Interviewer: This site on a bacterial response regulator transcription factor mixes nonpolar side chains, polar loops and positive charges. How does a nanobody cover the greasy parts while satisfying the polar ones?

The target sequence is MKLAAVVADLMMYSRIEAVASAAGAGLVRVDTPAELPPPGELDLVLIDWSARHPDWAKAIRGWLGSNTSARVIMFGQHTDLVAHREARAAGLGPMVARSKLISDLARLID

The starting nanobody is QVQLQESGGGLVQPGGSLRLSCAASGTTDDILRMGWYRQAPGKERELVASITYAGLTNYAESVEGRFTISRDNVKNTLYLQMNSLKPEDTAMYYCRDLTWNSWGQGTQVTVSS

Backbone model:
Amino acid sequence: MKLAAVVADLMMYSRIEAVASAAGAGLVRVDTPAELPPPGELDLVLIDWSARHPDWAKAIRGWLGSNTSARVIMFGQHTDLVAHREARAAGLGPMVARSKLISDLARLID
Amino acid sequence: QVQLQESGGGLVQPGGSLRLSCAASGTTDDILRMGWYRQAPGKERELVASITYAGLTNYAESVEGRFTISRDNVKNTLYLQMNSLKPEDTAMYYCRDLTWNSWGQGTQVTVSS
Repeated sequence: MKLAAVVADLMMYSRIEAVASAAGAGLVRVDTPAELPPPGELDLVLIDWSARHPDWAKAIRGWLGSNTSARVIMFGQHTDLVAHREARAAGLGPMVARSKLISDLARLID
Repeated sequence: QVQLQESGGGLVQPGGSLRLSCAASGTTDDILRMGWYRQAPGKERELVASITYAGLTNYAESVEGRFTISRDNVKNTLYLQMNSLKPEDTAMYYCRDLTWNSWGQGTQVTVSS
């Protein structure tokens, strides 16, 4: 299992890293979606949508490209209605709560 | 936990059409991407088409122009409209939740004269 995390928050990254390490999964951290490795090299991408920049939606869509099996999960604060609406308007779909991501992460990796 | 159930497979002549459906149940609110996969006898399972929550679609080259993926986010149902079917399309077709990694049990499509 090869993961990437688009996460600037070090506490959040540390939690992701701990779960990935325990599962024996590879993990790379990048600051922006434009820095992601090619889709064929990854199984799962975790994106902190709360850190988004206006060009992230296009970058994420471009990274997904055609015909990839890589999974993408965007997360943020569940009460952030603007973030939810912007994710949907960008064509990326729903954003999950940070707490739900963390509670489910081991299952998602394993 | 997401549960997926495919339907709509069957036997069809070359040039015919079928429409596959995949009903998703359980905790479906957070499914970003869904896809159709197929596995022909003696081959590995391959991605046929995928669609995001907002309708961004991708297709395998072998089916582009003939197959159309769509989803109904209210009914939590994924569809695959398969036109101009060829014997090479014969396979077990699987629905997949590409966010939480759930799979259906599959529906058989057989294209034979």

Designer: It needs to match both shape and chemistry. The structures here are models, so every binding effect drawn from them is a prediction, not a measurement. Numbering runs sequentially along each chain, without an antibody scheme.

Interviewer: What does the nanobody's Trp100 to Met do in CDR3?

Designer: Predicted binding is weaker. Trp100 lies against the target's Val96, Lys100, Asp104 and Leu108, whereas the variant has no reliable pose. A thin, flexible chain probably cannot replace that broad ring.

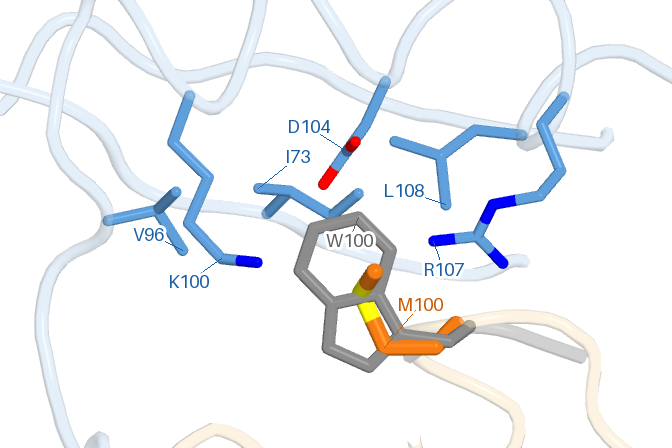
Trp100 to Met near target Val96, Lys100 and Leu108, with the old side chain gray, the new orange and target residues blue. Here and below, any dashes link polar atoms that lie close in one sampled model; the text goes by what most predictions agree on, which may be fewer bonds.

Interviewer: And Arg33 to Thr in CDR1, with Arg96 to Leu in CDR3?

Designer: The pair is predicted to be deleterious, and placement becomes uncertain. Arg33 hydrogen-bonds to the target backbone at Thr68 and Ala70, probably beyond threonine's reach. That may outweigh removing Arg96's positive charge from beside target Arg71.

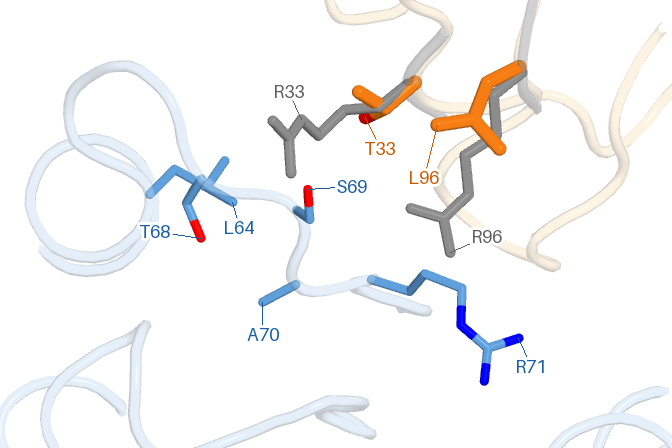
Arg33 to Thr and Arg96 to Leu, overlaid on the earlier pose near target Thr68, Ala70 and Arg71.

Interviewer: What about Thr52 to Ala in CDR2, with Leu98 to Pro in CDR3?

Designer: This variant is predicted to bind worse, with no dependable pose. Alanine lacks the hydroxyl that can bond to the target's Gly91 backbone. Proline may distort CDR3 where leucine meets target Ser69. Either could be responsible.

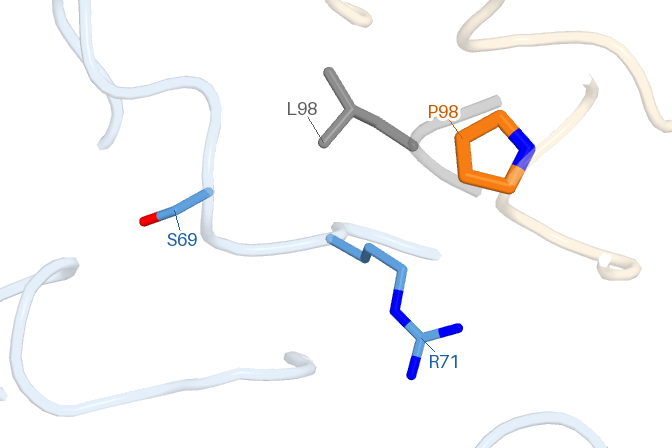
Leu98 to Pro near target Ser69 and Arg71.

Interviewer: Suppose CDR1 takes Ile31 to Trp and Arg33 to Tyr?

Designer: Binding is less likely, by the model, and the pose is unresolved. Ile31 only grazes target Pro94. Replacing Arg33 again removes a versatile hydrogen-bond donor, though tryptophan's bulk could also interfere.

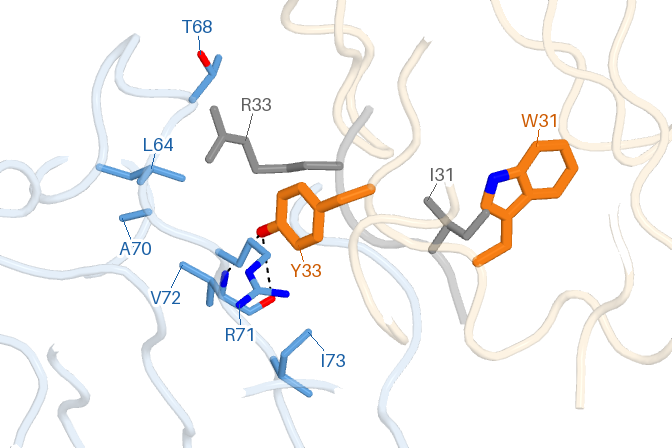
Ile31 to Trp and Arg33 to Tyr near target Leu64, Thr68 and Ala70.

Interviewer: How does Leu32 to Phe fare in the same loop?

Designer: It is predicted to stabilize the complex. Phenylalanine keeps leucine's contacts with the target's Val72, Leu92 and Gly93 and adds Leu64, apparently filling this nonpolar patch better. The nanobody's Asp30 also meets target Pro94, and framework Leu47 gains a backbone hydrogen bond to target Asn67. This becomes the current lead.

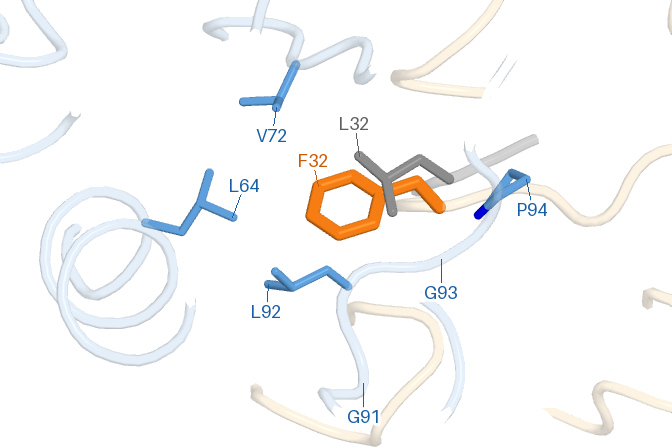
Leu32 to Phe among target Leu64, Val72 and Leu92.

Interviewer: On that lead, what about Ala54 to Ser in CDR2 and Thr99 to Ile in CDR3?

Designer: Predicted binding is much weaker, with no settled pose. Ala54 rests on target Gly91, while Thr99 skims the strand from Arg71 to Ile73. One position gains a hydroxyl and the other loses one, and this trial cannot separate the effects.

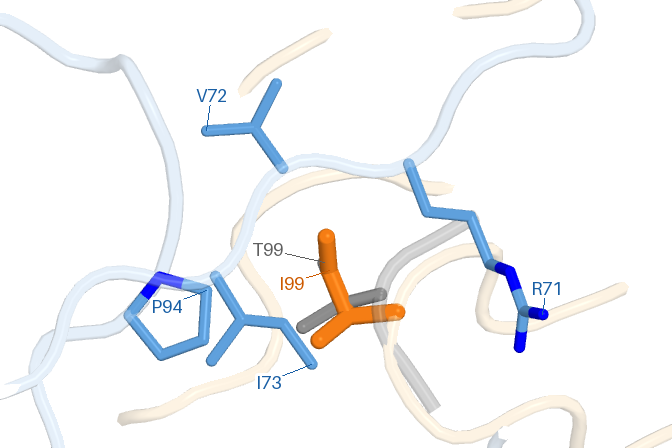
Thr99 to Ile near target Arg71, Val72 and Ile73.

Interviewer: And Asn58 to Arg in CDR2, with Thr99 to Ser?

Designer: Together they are predicted to destabilize the complex greatly, leaving its arrangement uncertain. Asn58 bonds to the target's Leu64 backbone and lies along Gly65 to Asn67. Arginine is much longer, while serine lacks threonine's strand-favoring branch. Either change might matter.

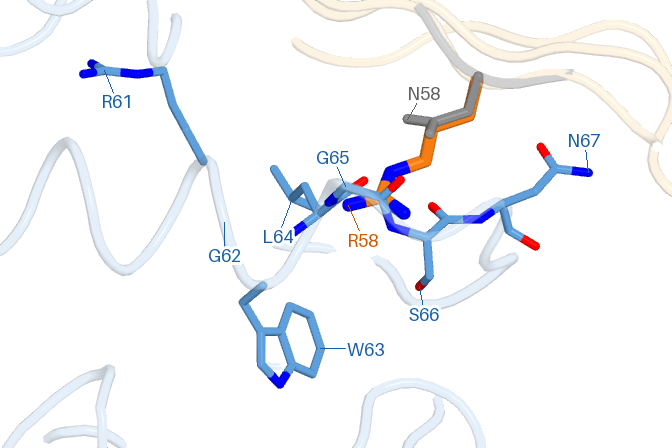
Asn58 to Arg, overlaid on the earlier pose near target Leu64, Gly65 and Asn67.

Interviewer: What if CDR3 takes Arg96 to Asn and Leu98 to Asn?

Designer: The nanobody is predicted to bind far worse and cannot be placed reliably. Leu98's nonpolar contact with target Ser69 and Arg71 may be missed. Once more, removing the like charge near Arg71 is not enough to improve the prediction.

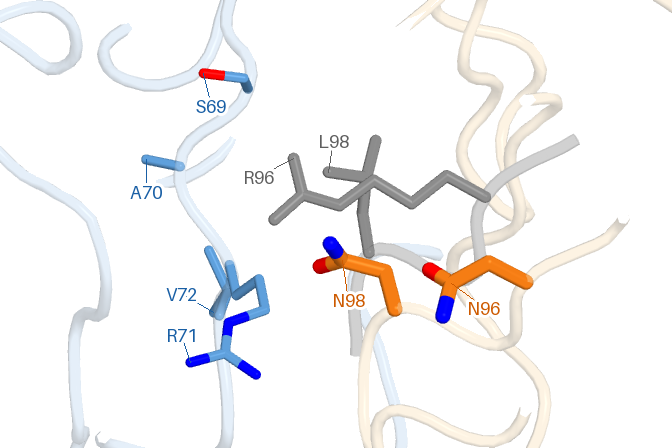
Arg96 to Asn and Leu98 to Asn near target Ser69 and Arg71.

Interviewer: How about Phe32 to His with Asn58 to Met?

Designer: That is predicted to be strongly deleterious, and no clear pose emerges. Histidine would bring polar nitrogens to the target's Leu64, Val72 and Leu92. Methionine's side chain cannot replace asparagine's hydrogen bond to the target backbone. Both are plausible costs.

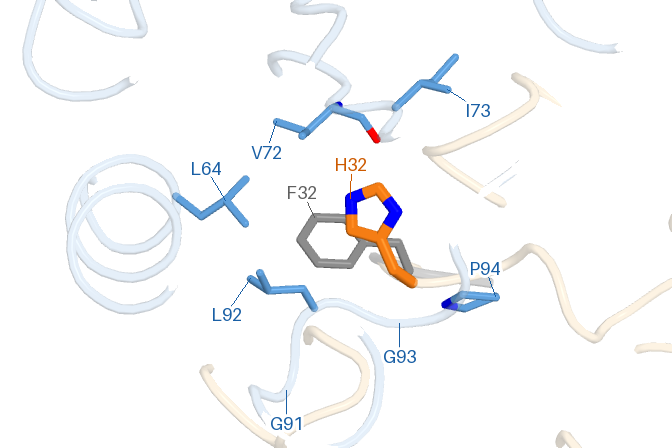
Phe32 to His among target Leu64, Val72 and Leu92.

Interviewer: What follows from Leu98 to Met and Asn101 to Asp in CDR3?

Designer: Predicted binding is stronger. Met98 still touches target Ser69 but leaves Arg71, with which Asp101 now forms a salt bridge. The nanobody's Ala54 and Thr99 gain packing against target Leu92 and Ile73, respectively, while its Asp30 and Tyr53 each lose some. Charge pairing is a plausible explanation, though neither substitution is isolated. Both join the current lead.

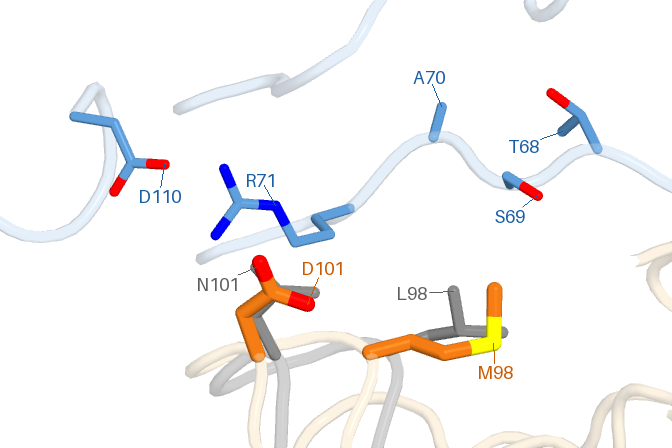
Leu98 to Met and Asn101 to Asp near target Ser69 and Arg71.

Interviewer: And Ile31 to Leu alone?

Designer: It is predicted to destabilize the complex. The faint contact with target Pro94 disappears, and the nanobody's Ala54 leaves target Leu92. So little direct contact hardly explains the result; isoleucine may help shape CDR1.

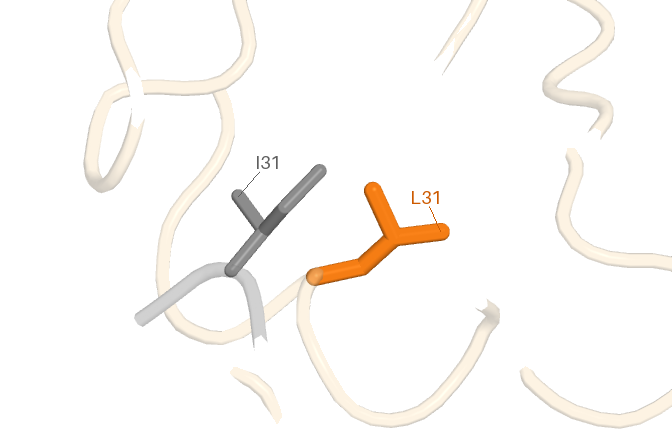
Ile31 to Leu, with no target residue close enough to draw.

Interviewer: What does Phe32 to Met do?

Designer: It makes binding far less likely, by the model. In the current lead, the ring touches the target's Leu64, Val72, Met74, Leu92, Gly93 and Pro94. Methionine keeps only Val72 and Leu92, and the nanobody's Ala54 and Trp100 lose packing too. Being nonpolar seems insufficient without the ring's breadth.

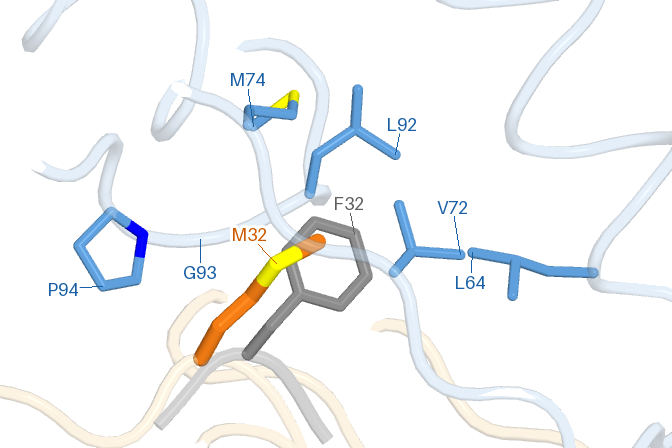
Phe32 to Met among target Leu64, Val72, Met74 and Leu92.

Interviewer: What about Ile31 to Leu with Tyr53 to Asn in CDR2?

Designer: The combination is predicted to bind worse. Tyrosine lies against target Pro94, whereas asparagine merely brushes Gly91 and Leu92. The nanobody's Phe32 also loses target Val72 and Met74. Since Leu31 alone is unfavorable in the model, Asn53's share is unclear.

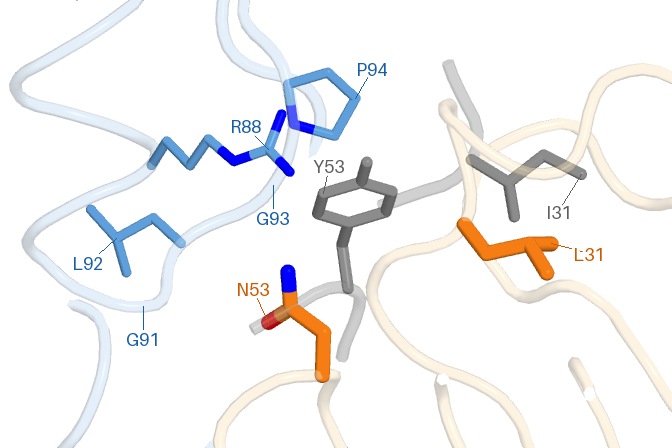
Ile31 to Leu and Tyr53 to Asn, with target Gly91, Leu92 and Pro94.

Interviewer: And Leu56 to Ile with Asn58 to Gln, both in CDR2?

Designer: Predicted binding is far weaker, with no trustworthy pose. Leu56 sits against the target's Arg61 and Leu64, and Asn58 bonds to that leucine's backbone. Moving a branch or lengthening an amide could upset the fit, despite similar chemistry.

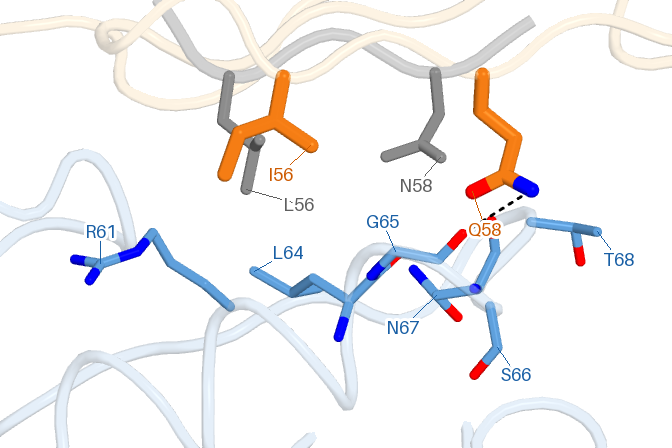
Leu56 to Ile and Asn58 to Gln near target Arg61, Leu64 and Gly65.

Interviewer: How do Tyr53 to Arg and Thr99 to Lys fare?

Designer: They are predicted to be highly deleterious, and the pose is uncertain. Contacts with target Pro94 and Ile73 would pass to long, charged side chains. Adding positive charge against an already basic site may also hurt.

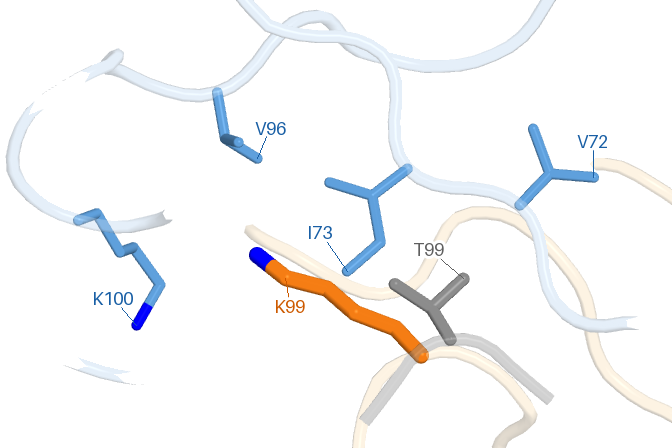
Thr99 to Lys, overlaid on the earlier pose near target Ile73, Val96 and Lys100.

Interviewer: What about Asp30 to Phe in CDR1, with Tyr59 to Asn in CDR2?

Designer: This variant is much less likely to bind, by the model. Phe30 packs against target Pro94 but removes a negative charge near Lys100. Position 59 grazes target Asn67 either way. The nanobody's Ala54 and Trp100 lose contact with target Leu92 and Ile73, so the new packing may come at the expense of the wider fit.

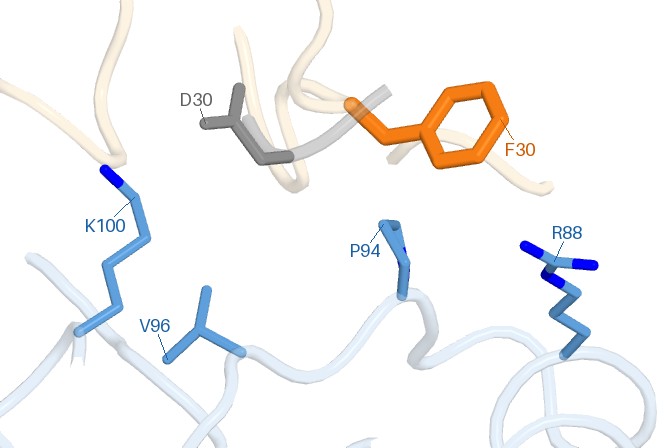
Asp30 to Phe near target Pro94, Val96 and Lys100.

Interviewer: And Met98 to Tyr?

Designer: Predicted binding is much weaker, and the nanobody has no convincing placement. The space by target Ser69 accommodates leucine or methionine, but perhaps not a rigid aromatic ring.

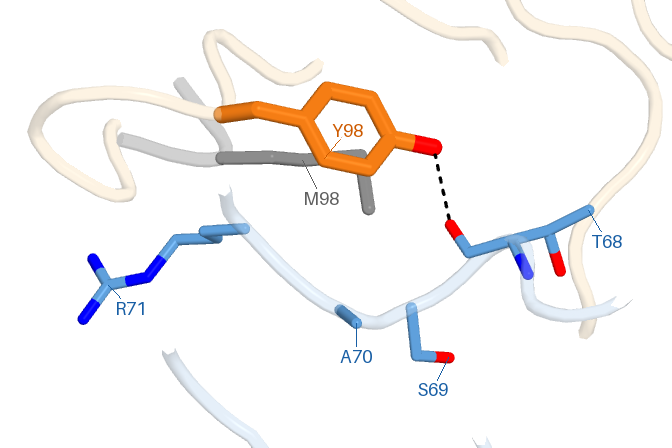
Met98 to Tyr near target Ser69 and Arg71.

Interviewer: What happens with Ala54 to Ser and Asn58 to Arg together?

Designer: The pair is predicted to be beneficial and joins the current lead. Ser54 keeps target Gly91, meets Arg88 and hydrogen-bonds to the Leu92 backbone. Arg58 trades asparagine's bond to target Leu64 for bonds to the Arg61 and Gly65 backbone. Each substitution appeared earlier alongside a Thr99 replacement, which suggests that losing threonine caused those setbacks, although the lead has also changed since.

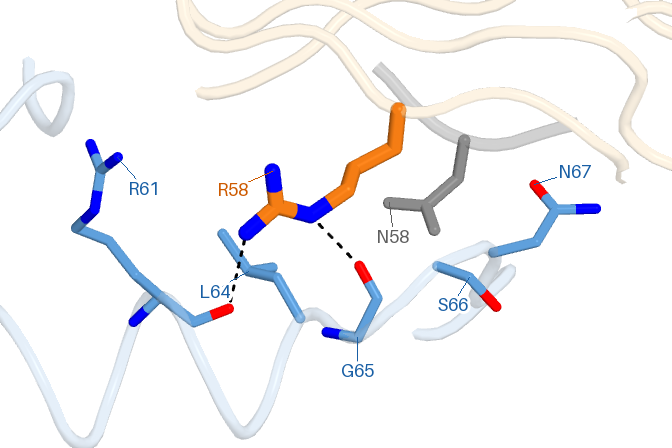
Asn58 to Arg near target Arg61, Leu64 and Gly65.

Interviewer: Which design comes out best overall?

Designer: That one, carrying Phe32, Ser54, Arg58, Met98 and Asp101. It is predicted to bind far better than the start, with a confidently modeled interface.

Its sequence is QVQLQESGGGLVQPGGSLRLSCAASGTTDDIFRMGWYRQAPGKERELVASITYSGLTRYAESVEGRFTISRDNVKNTLYLQMNSLKPEDTAMYYCRDMTWDSWGQGTQVTVSS

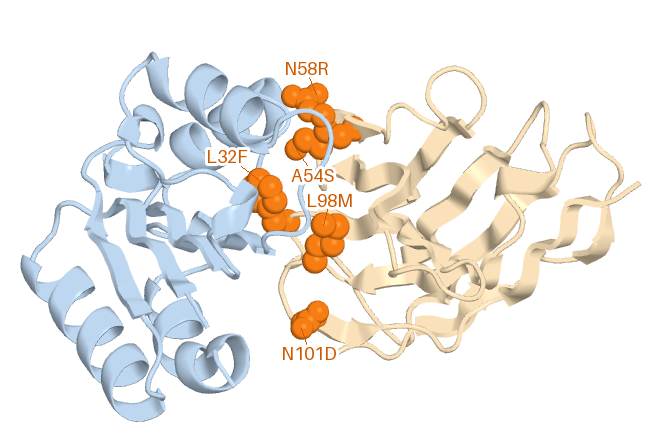
The final complex, with the target pale blue, the nanobody pale orange and changed side chains as orange spheres.

Interviewer: So what does this target want from a binder?

Designer: The predictions favor broad aromatic rings at two binder positions: Phe32 against the target's Leu64, Val72, Met74 and Leu92, and Trp100 against its Ile73, Lys100 and Leu108. Around them, they favor hydrogen-bond donors facing target backbone, namely Arg33, Thr52, Ser54 and Arg58, though the evidence comes from paired substitutions.

In CDR3, flexible Met98 and compact Thr99 fit along the target's strand, bonding with Arg71 and Val72. Acidic residues appear to suit the basic edges: in the final model, Asp30 forms a salt bridge with target Lys100, while Asp101 touches Arg71 without its earlier bridge.

The predictions argue against methionine in place of either ring, tyrosine at 98 and leucine at 31, and more tentatively against replacing Arg33 or Thr99.